The target is uL22, a protein of the large subunit of the bacterial ribosome.

Target sequence: MGQLRIKDKSQRDGYKPNQSIAILRYAHISPLKARLVLREIQGKDVGDALYLLAVIPKKAARIAEKVLKSVIANAEQKGLDLDRLYIKKAVADDGPILKKWIPRAHGRATMVRKRLSHITIVLEEKPEGKEEE

Starting antibody Fv: VH: EVQLVESGGGLVQPGGSLRLSCAASGFRILLNKIHWVRQAPGKGLEWVGWIRPVFDKIDYADSVKGRFTISADTSKNTAYLQMNSLRAEDTAVYYCARSYRRIYYWGQGTLVTVSS VL: DIQMTQSPSSLSASVGDRVTITCRASQDISYYLAWYQQKPGKAPKLLIYSADKLHSGVPSRFSGSGSGTDFTLTISSLQPEDFATYYCQQSYTNPWTFGQGTKVEIK

Here is the predicted structure of the unmutated complex.
């Protein structure tokens, strides 16, 4: 897990002046299931992404919707133009594995593995063309 | 260009109901605050309430709580004001307004008259 | 609720006059103050937002100043189209509250 530290935090993805970030750690959804939903919203404007997530009947979509709303709120607090925001990055990273045993017939048990996810969404304000005052 | 167009006003008897619409263009209501403000004839302006659909946040003035309901249909880009148990003092021109970075864009208004 | 008190409630002025309207909030509202112009039968038109910022398309003869509790709208040289009613409005907290209005009439 060697990762170089960025010297200027304002140059990291998600922390640039025209960007906003939210991270949900330890989400109760597998990274595979999360990635299937997150790839559908990658690159979309936030309005379109919210509409899309609302109609996807999956737990991962409800979780992604919560993260997206959080990052939109962060963007508003930062003074970004919500009408020009698009999803720059939507990723799920592997979290820890939860292991538990489920009792079965005849005194047996089966181990179930539940991998958690860390979900990151970064929004970016689209470049504005020249404006006349 | 940002536009809001109110509709659905008219004459209604006391105790009646009416639903106003606020059709928006040039922006998405999903991400914005939409306010309702009314003005009784010859009187000043009175805030009625607001909605921000993305956060499911709604609030009302005390004078209309329990009687009025604000909602939105984001697929039609339209906000609604459902007015129930109408009273004569609810007679007013009703405006919707978009709040964006402290800039407020107003519609033209729709008249509601509550009279026997 | 935040009370907004405008002064004066009406005034008479001539074309070319400098006109000043004041608005006082019952508590500190920082710079969350807007000024509107309203003509009979029309919706309010935003003039000034954030206490001192001129809205797009509004003539430069209009200006706003103040912060906290005391705010001023100034028309540097009154024009014939400026005869209207003016309202201040706070957006610091819900409910939005408006001043009672100032009617500017031709002398």
């Amino acid at each position: 897990m060697g990762q170089l530290r960025i010297k200027d935090k304002s140059q990291r993805d998600g922390y640039k002046p025209n960007q906003s970030i939210a991270i949900l750690r330890y989400a109760h959804i597998s990274p595979l299931k999360a990635r299937l939903v997150l790839r559908e919203i990658q690159g979309k404007d936030v309005g379109d992404a919210l509409y899309l997530l609302a109609v996807i009947p999956k737990k991962a979509a409800r979780i992604a919707e919560k993260v997206l709303k959080s990052v939109i709120a962060n963007a508003e607090q930062k003074g970004l133009d919500l009408d020009r925001l698009y999803i720059k990055k939507a990723v799920a990273d592997d979290g820890p594995i939860l292991k538990k045993w489920i009792p079965r017939a005849h005194g047996r048990a089966t181990m179930v593995r539940k991998r958690l996810s860390h979900i990151t969404i970064v929004l970016e304000e689209k470049p504005e063309g020249k404006e006349e005052e | 260009e940002v536009q809001l167009v109110e509709s659905g006003g008219g004459l209604v008897q006391p105790g009646g109901s009416l639903r106003l619409s606020c059709a928006a263009s040039g922006f998405r209501i999903l991400l914005n605050k939409i306010h309702w403000v009314r003005q009784a004839p010859g009187k000043g302006l009175e805030w009625v309430g607001w909605i921000r659909p993305v956060f499911d946040k709604i609030d009302y003035a005390d004078s209309v709580k329990g009687r009025f309901t604000i909602s939105a249909d984001t697929s039609k880009n339209t906000a609604y004001l459902q007015m129930n148990s109408l009273r004569a003092e609810d007679t007013a021109v009703y405006y919707c307004a978009r709040s964006y970075r402290r800039i407020y864009y107003w519609g033209q208004g729709t008249l509601v008259t509550v009279s026997s | 609720d935040i009370q907004m008190t405008q002064s004066p409630s009406s005034l008479s002025a001539s074309v070319g006059d400098r006109v000043t309207i004041t608005c006082r909030a019952s508590q500190d509202i920082s710079y969350y103050l807007a000024w509107y112009q309203q003509k009979p039968g029309k919706a309010p038109k935003l003039l000034i937002y954030s206490a001192d910022k001129l809205h797009s398309g509004v003539p430069s003869r209009f200006s706003g100043s103040g912060s906290g509790t005391d705010f001023t709208l100034t028309i540097s040289s009154l024009q014939p189209e400026d005869f209207a009613t003016y309202y201040c409005q706070q957006s610091y907290t819900n409910p939005w509250t408006f001043g009672q209005g100032t009617k500017v009439e031709i002398k």

The site combines helical residues, including Val46, Asp48, Leu50, Lys69, Ile72 and Glu76, with loop residues Asp45 and Gly79 to Asp83. Numbering is sequential along each chain, without an antibody scheme. All structures and outcomes here are computed predictions, not measurements. Each round is compared with the parent, the best design so far.

Round 1. Is heavy-chain p.Arg101Glu + light-chain p.His55Gln predicted to bind more strongly or more weakly than the parent?

Result: More weakly, so both swaps are dropped. In CDR-H3, heavy-chain Arg101 hydrogen-bonds to the backbone of target Gly79. Glutamate loses this bond and may be repelled by the acidic loop. Light-chain position 55 makes no lasting contact either way.

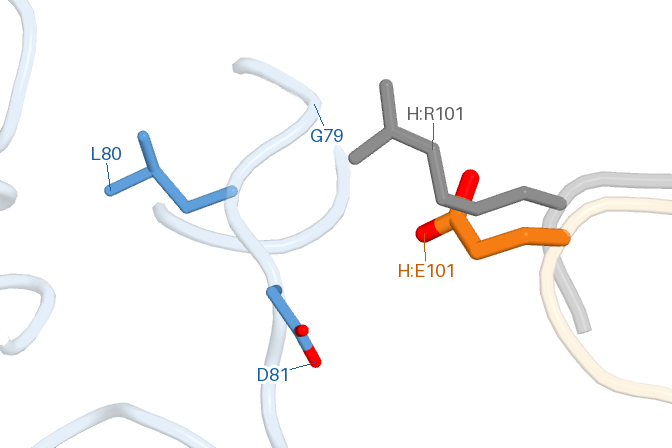
Heavy-chain p.Arg101Glu near target Gly79 and Asp81, with the old side chain gray, the new one orange and target residues blue. Only one of the repeated predictions is pictured each time, with dashes for its possible hydrogen bonds; the discussion ignores those that don't recur across predictions.

Round 2. Is modelled complex formation favoured or disfavoured by heavy-chain p.Arg52Gln + p.Arg101Gln?

Result: Favoured, and this becomes the parent. In CDR-H2, Gln52 replaces a salt bridge to target Glu76 with a hydrogen bond, while Gln101 only grazes target Gly79. Heavy-chain Asn32 gains a hydrogen bond to target Asp83, and heavy-chain Phe55 now meets target Ile72. The binder may sit better overall, though neither swap can be credited alone.

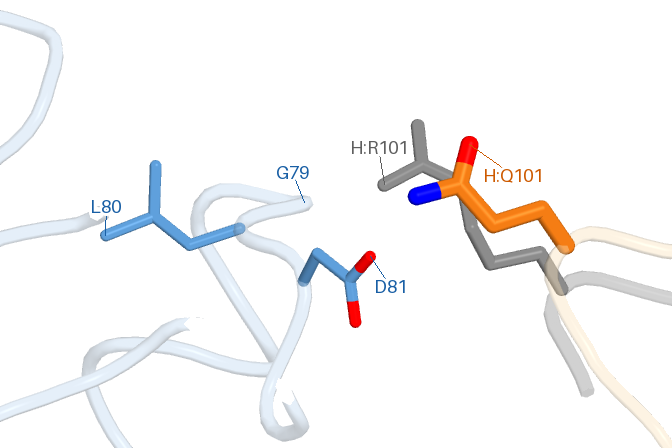
Heavy-chain p.Arg101Gln beside target Gly79, Leu80 and Asp81.

Round 3. Does heavy-chain p.Lys33Ser + p.Tyr100Arg gain or lose predicted affinity?

Result: It loses affinity and is discarded. In CDR-H3, Tyr100 rests against target Asp81 and hydrogen-bonds to it, whereas arginine merely brushes target Asp83. In CDR-H1, serine loses Lys33's faint contact with target Glu76. Positive charge near an acidic loop does not guarantee a salt bridge.

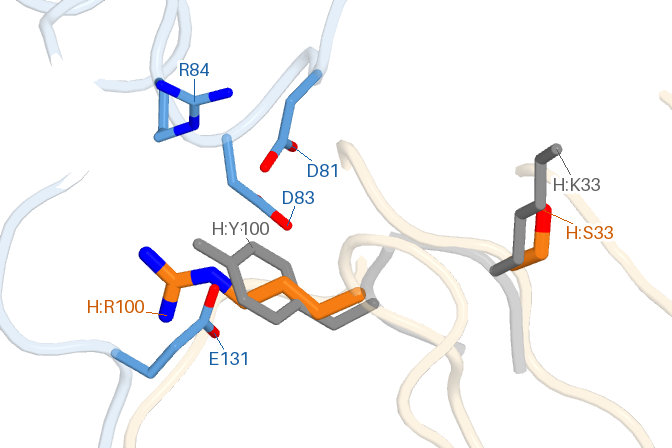
Heavy-chain p.Lys33Ser + p.Tyr100Arg with target Asp81 and Asp83, the old binder overlaid on the new pose.

Round 4. Should heavy-chain p.Arg28Phe + p.Leu31Asn be a stronger or weaker binder?

Result: Much weaker by prediction, with no reliable docking arrangement, so the parent stays. In CDR-H1, Arg28 forms salt bridges with target Asp45 and Asp48, and Leu31 nestles against target Val46 and Leu82. Removing charge from one position and hydrophobic bulk from the other plausibly undermines both anchors.

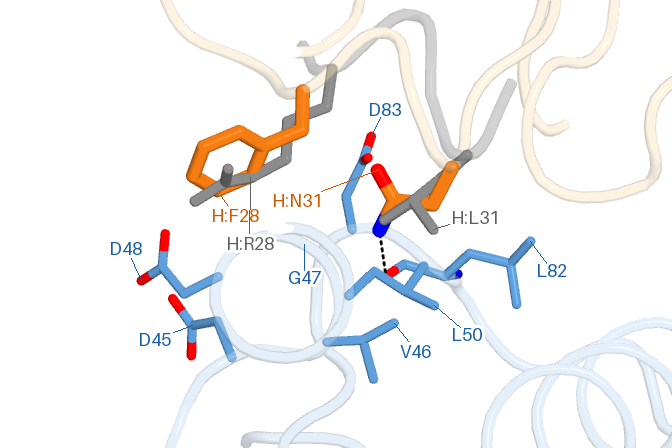
Heavy-chain p.Arg28Phe + p.Leu31Asn with target Asp45, Val46, Asp48 and Leu82.

Round 5. Does heavy-chain p.Leu31Val + p.Val54Trp + p.Phe55Ile favour or disfavour the predicted complex?

Result: It strongly disfavours it and is rejected. The parent's Leu31 meets target Val46 and Leu82, while in CDR-H2 its Val54 skims target Leu50, Lys69 and Ile72, and its Phe55 covers target Ile72 and Ala73. All three replacements are hydrophobic, so shape may be the problem, but the variant's placement is too uncertain to tell.

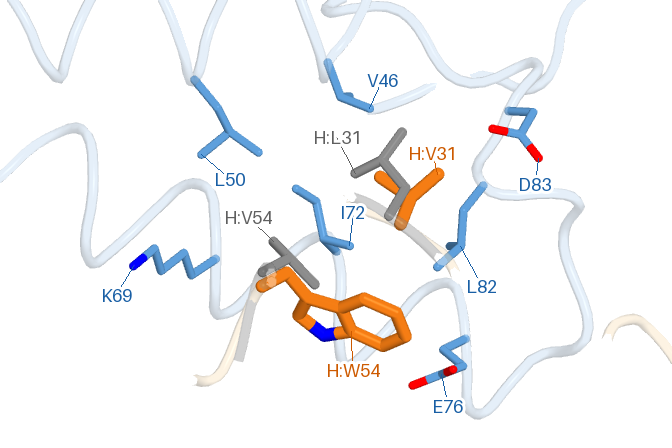
Heavy-chain p.Leu31Val and p.Val54Trp near target Val46, Leu50 and Ile72, the variant overlaid on the parent's pose.

Round 6. Does predicted affinity rise or fall with heavy-chain p.Leu31Val + p.Tyr100Asn + p.Gln101Phe?

Result: It falls, and the parent stays. The shorter Val31 keeps target Leu82 but loses Val46. Asn100 gives up tyrosine's hydrogen bond and packing with target Asp81. Phe101 settles against target Gly79, apparently without making up for these losses.

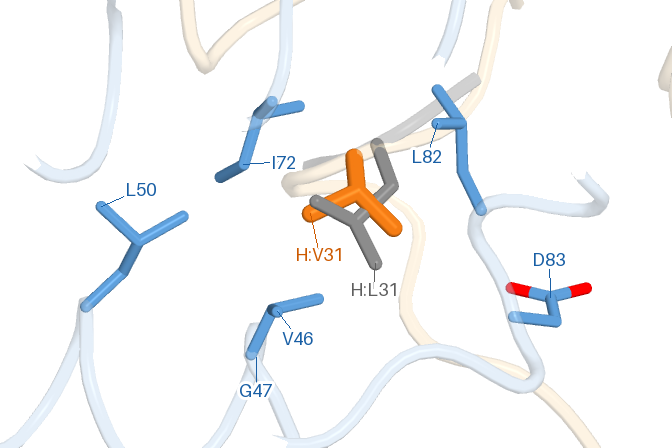
Heavy-chain p.Leu31Val among target Val46, Ile72 and Leu82.

Round 7. Which better describes heavy-chain p.Arg28Tyr + p.Asp56Met: a stronger predicted binder or a weaker one?

Result: A weaker one, so neither swap is kept. Tyr28 still lies against target Gly47 and hydrogen-bonds to Asp48, but both of arginine's salt bridges vanish. In CDR-H2, Met56 loses aspartate's marginal contact with target Lys69. The lost charge pairing is a likely cause.

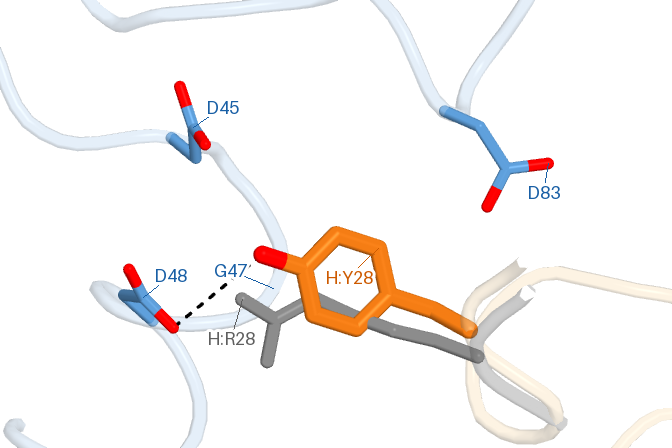
Heavy-chain p.Arg28Tyr beside target Asp45, Gly47 and Asp48.

Round 8. Is modelled complex formation favoured or disfavoured by heavy-chain p.Phe55Gln?

Result: Neither; it is about the same, and the parent keeps phenylalanine. Glutamine trades packing against target Ile72 and Ala73 for a hydrogen bond to the backbone of target Lys69. Heavy-chain Val54 also packs against target Leu50, and heavy-chain Asp56 pairs with target Lys69. These gains seem to balance the loss.

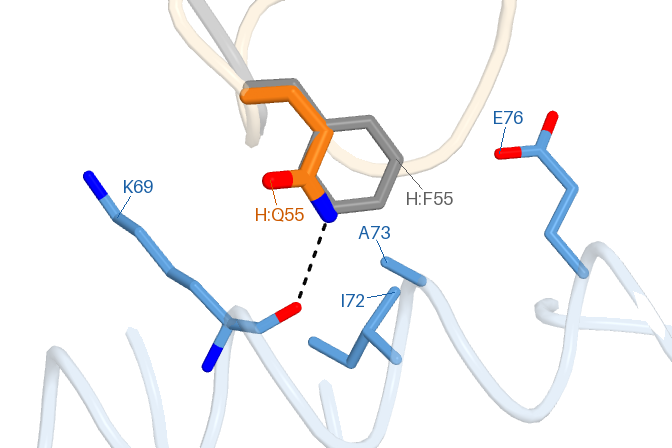
Heavy-chain p.Phe55Gln beside target Lys69, Ile72 and Ala73.

Round 9. Is heavy-chain p.Tyr100Gln expected to gain or lose affinity?

Result: It is expected to gain, and becomes the parent. Tyrosine engages only target Asp81. Glutamine fits against target Asp81 and Leu82 and hydrogen-bonds to Asp83 and the Leu82 backbone. Its flexible amide both donates and accepts hydrogen bonds, with a reach that probably suits this loop better than asparagine's.

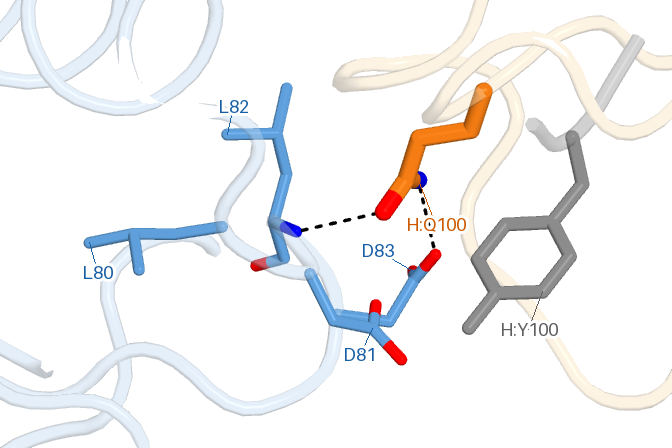
Heavy-chain p.Tyr100Gln against target Asp81, Leu82 and Asp83.

Round 10. Is heavy-chain p.Leu31Val alone a stronger or weaker predicted binder than the parent?

Result: Weaker, so leucine stays. Leucine spans target Val46 and Leu82, while valine, one carbon shorter, reaches only Leu82. This isolated swap suggests that it also contributes to the setbacks in rounds 5 and 6.

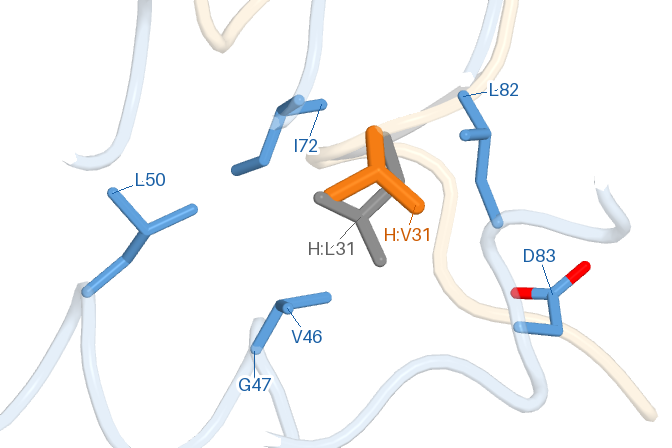
Heavy-chain p.Leu31Val near target Val46 and Leu82.

Round 11. Is the modelled complex favoured or disfavoured by heavy-chain p.Leu31Tyr + p.Lys33Leu + p.Phe55Leu?

Result: Strongly disfavoured, with no dependable binding position, and the swaps are dropped. Tyrosine may be too bulky for Leu31's place against target Val46 and Leu82. The other swaps remove a charge near target Glu76 and the ring lying across target Lys69, Ile72 and Ala73, so the blame cannot be apportioned.

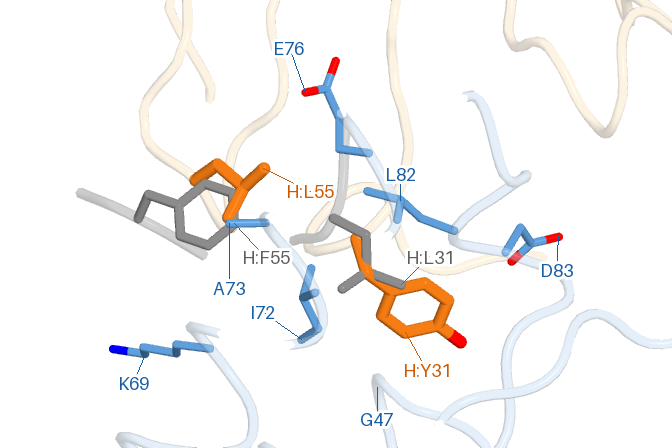
Heavy-chain p.Leu31Tyr and p.Phe55Leu with target Lys69, Ile72, Ala73 and Leu82.

Round 12. Does heavy-chain p.Arg102Phe + p.Tyr104Asp + light-chain p.Asn94Ser gain or lose predicted affinity?

Result: It gains, and all three swaps enter the parent. These CDR-H3 and CDR-L3 positions make no stable target contact before or after, so direct contacts cannot explain it. Heavy-chain Gln101 shifts its hydrogen bonding from the backbone of target Gly79 to that of Glu76 and Gln77, while heavy-chain Arg28 loses a backbone hydrogen bond with target Asp83. CDR-H3 may have been subtly reshaped.

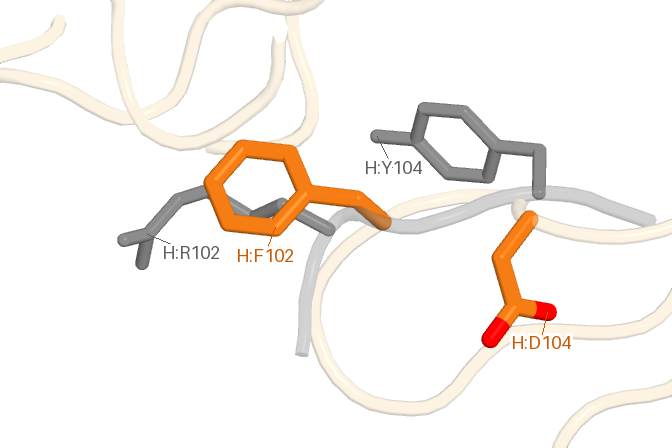
Heavy-chain p.Arg102Phe and p.Tyr104Asp, with no target residue close enough to draw.

Round 13. Is heavy-chain p.Gln52Arg + p.Gln100Val + p.Gln101Arg predicted to bind more strongly or more weakly?

Result: Far more weakly, and the parent stays. Arg52 regains its salt bridge to target Glu76, but heavy-chain Lys33 loses its own. Val100, lacking an amide, abandons target Asp81 to Asp83, and Arg101 loses the bonds to the target's Glu76 and Gln77 backbone. Heavy-chain Asn32 and Val54 also lose hydrogen bonds. One restored charge pair apparently cannot replace this network.

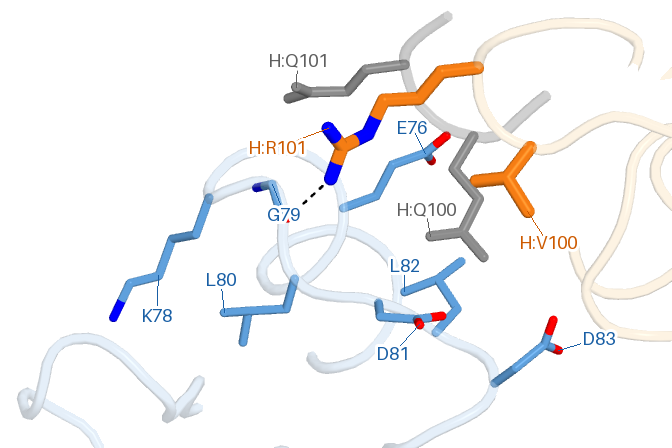
Heavy-chain p.Gln100Val and p.Gln101Arg beside target Glu76, Gly79, Asp81 and Asp83.

Round 14. Does heavy-chain p.Val54Phe favour or disfavour the computed complex?

Result: It disfavours it, so valine stays. Phenylalanine packs against target Leu50, Lys69 and Ile72, but valine's backbone hydrogen bond with Lys69 disappears. Heavy-chain Leu30 also leaves target Leu50, and heavy-chain Gln100 loses its bond to target Asp83. The larger ring probably nudges its neighbours out of place.

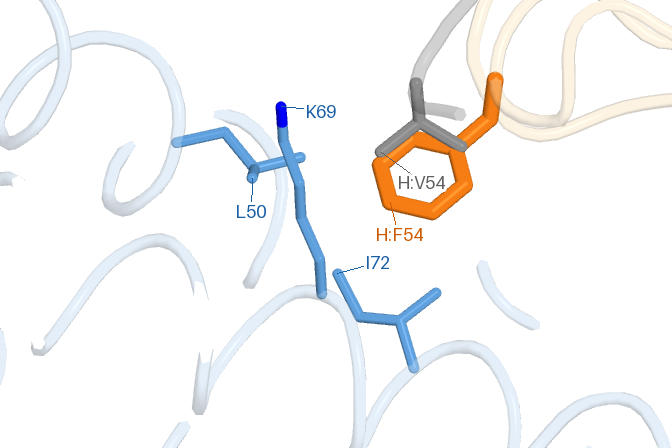
Heavy-chain p.Val54Phe against target Leu50, Lys69 and Ile72.

The best design comes from round 12 and carries heavy-chain p.Arg52Gln + p.Tyr100Gln + p.Arg101Gln + p.Arg102Phe + p.Tyr104Asp + light-chain p.Asn94Ser. It is predicted to bind far better than the start, with a confidently modelled interface.

Its sequence: VH: EVQLVESGGGLVQPGGSLRLSCAASGFRILLNKIHWVRQAPGKGLEWVGWIQPVFDKIDYADSVKGRFTISADTSKNTAYLQMNSLRAEDTAVYYCARSQQFIDYWGQGTLVTVSS VL: DIQMTQSPSSLSASVGDRVTITCRASQDISYYLAWYQQKPGKAPKLLIYSADKLHSGVPSRFSGSGSGTDFTLTISSLQPEDFATYYCQQSYTSPWTFGQGTKVEIK

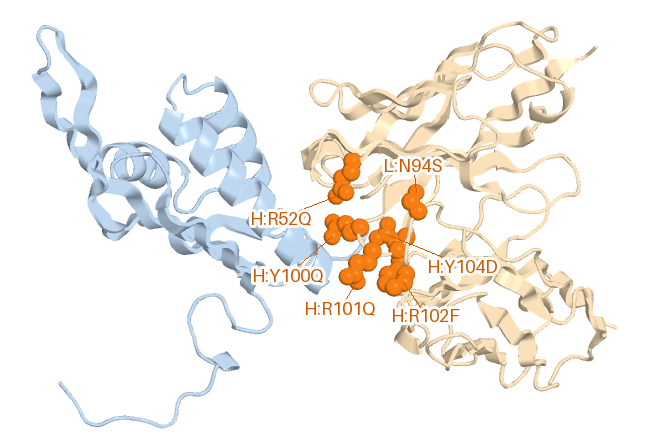
The whole final complex, with the target pale blue, the binder pale orange and side chains differing from the start as orange spheres.

The predictions favour an interface carried by the heavy chain. Its Arg28 supplies positive charge for target Asp45 and Asp48. Its Leu30, Leu31 and Val54 supply modest aliphatic bulk for target Leu50, Val46 and Leu82, while position 55 accepts phenylalanine or glutamine. Heavy-chain Gln100, supported by Asn32 and Arg98, engages the target's Asp81 to Asp83 loop. Around target Glu76, the favoured combination is heavy-chain Lys33 with neutral amides at 52 and 101.

The predictions argue against shortening heavy-chain Leu31 or enlarging Val54. With less certainty, because those swaps come in groups, they also discourage removing the charge at heavy-chain 28 or replacing the glutamines at 52, 100 and 101.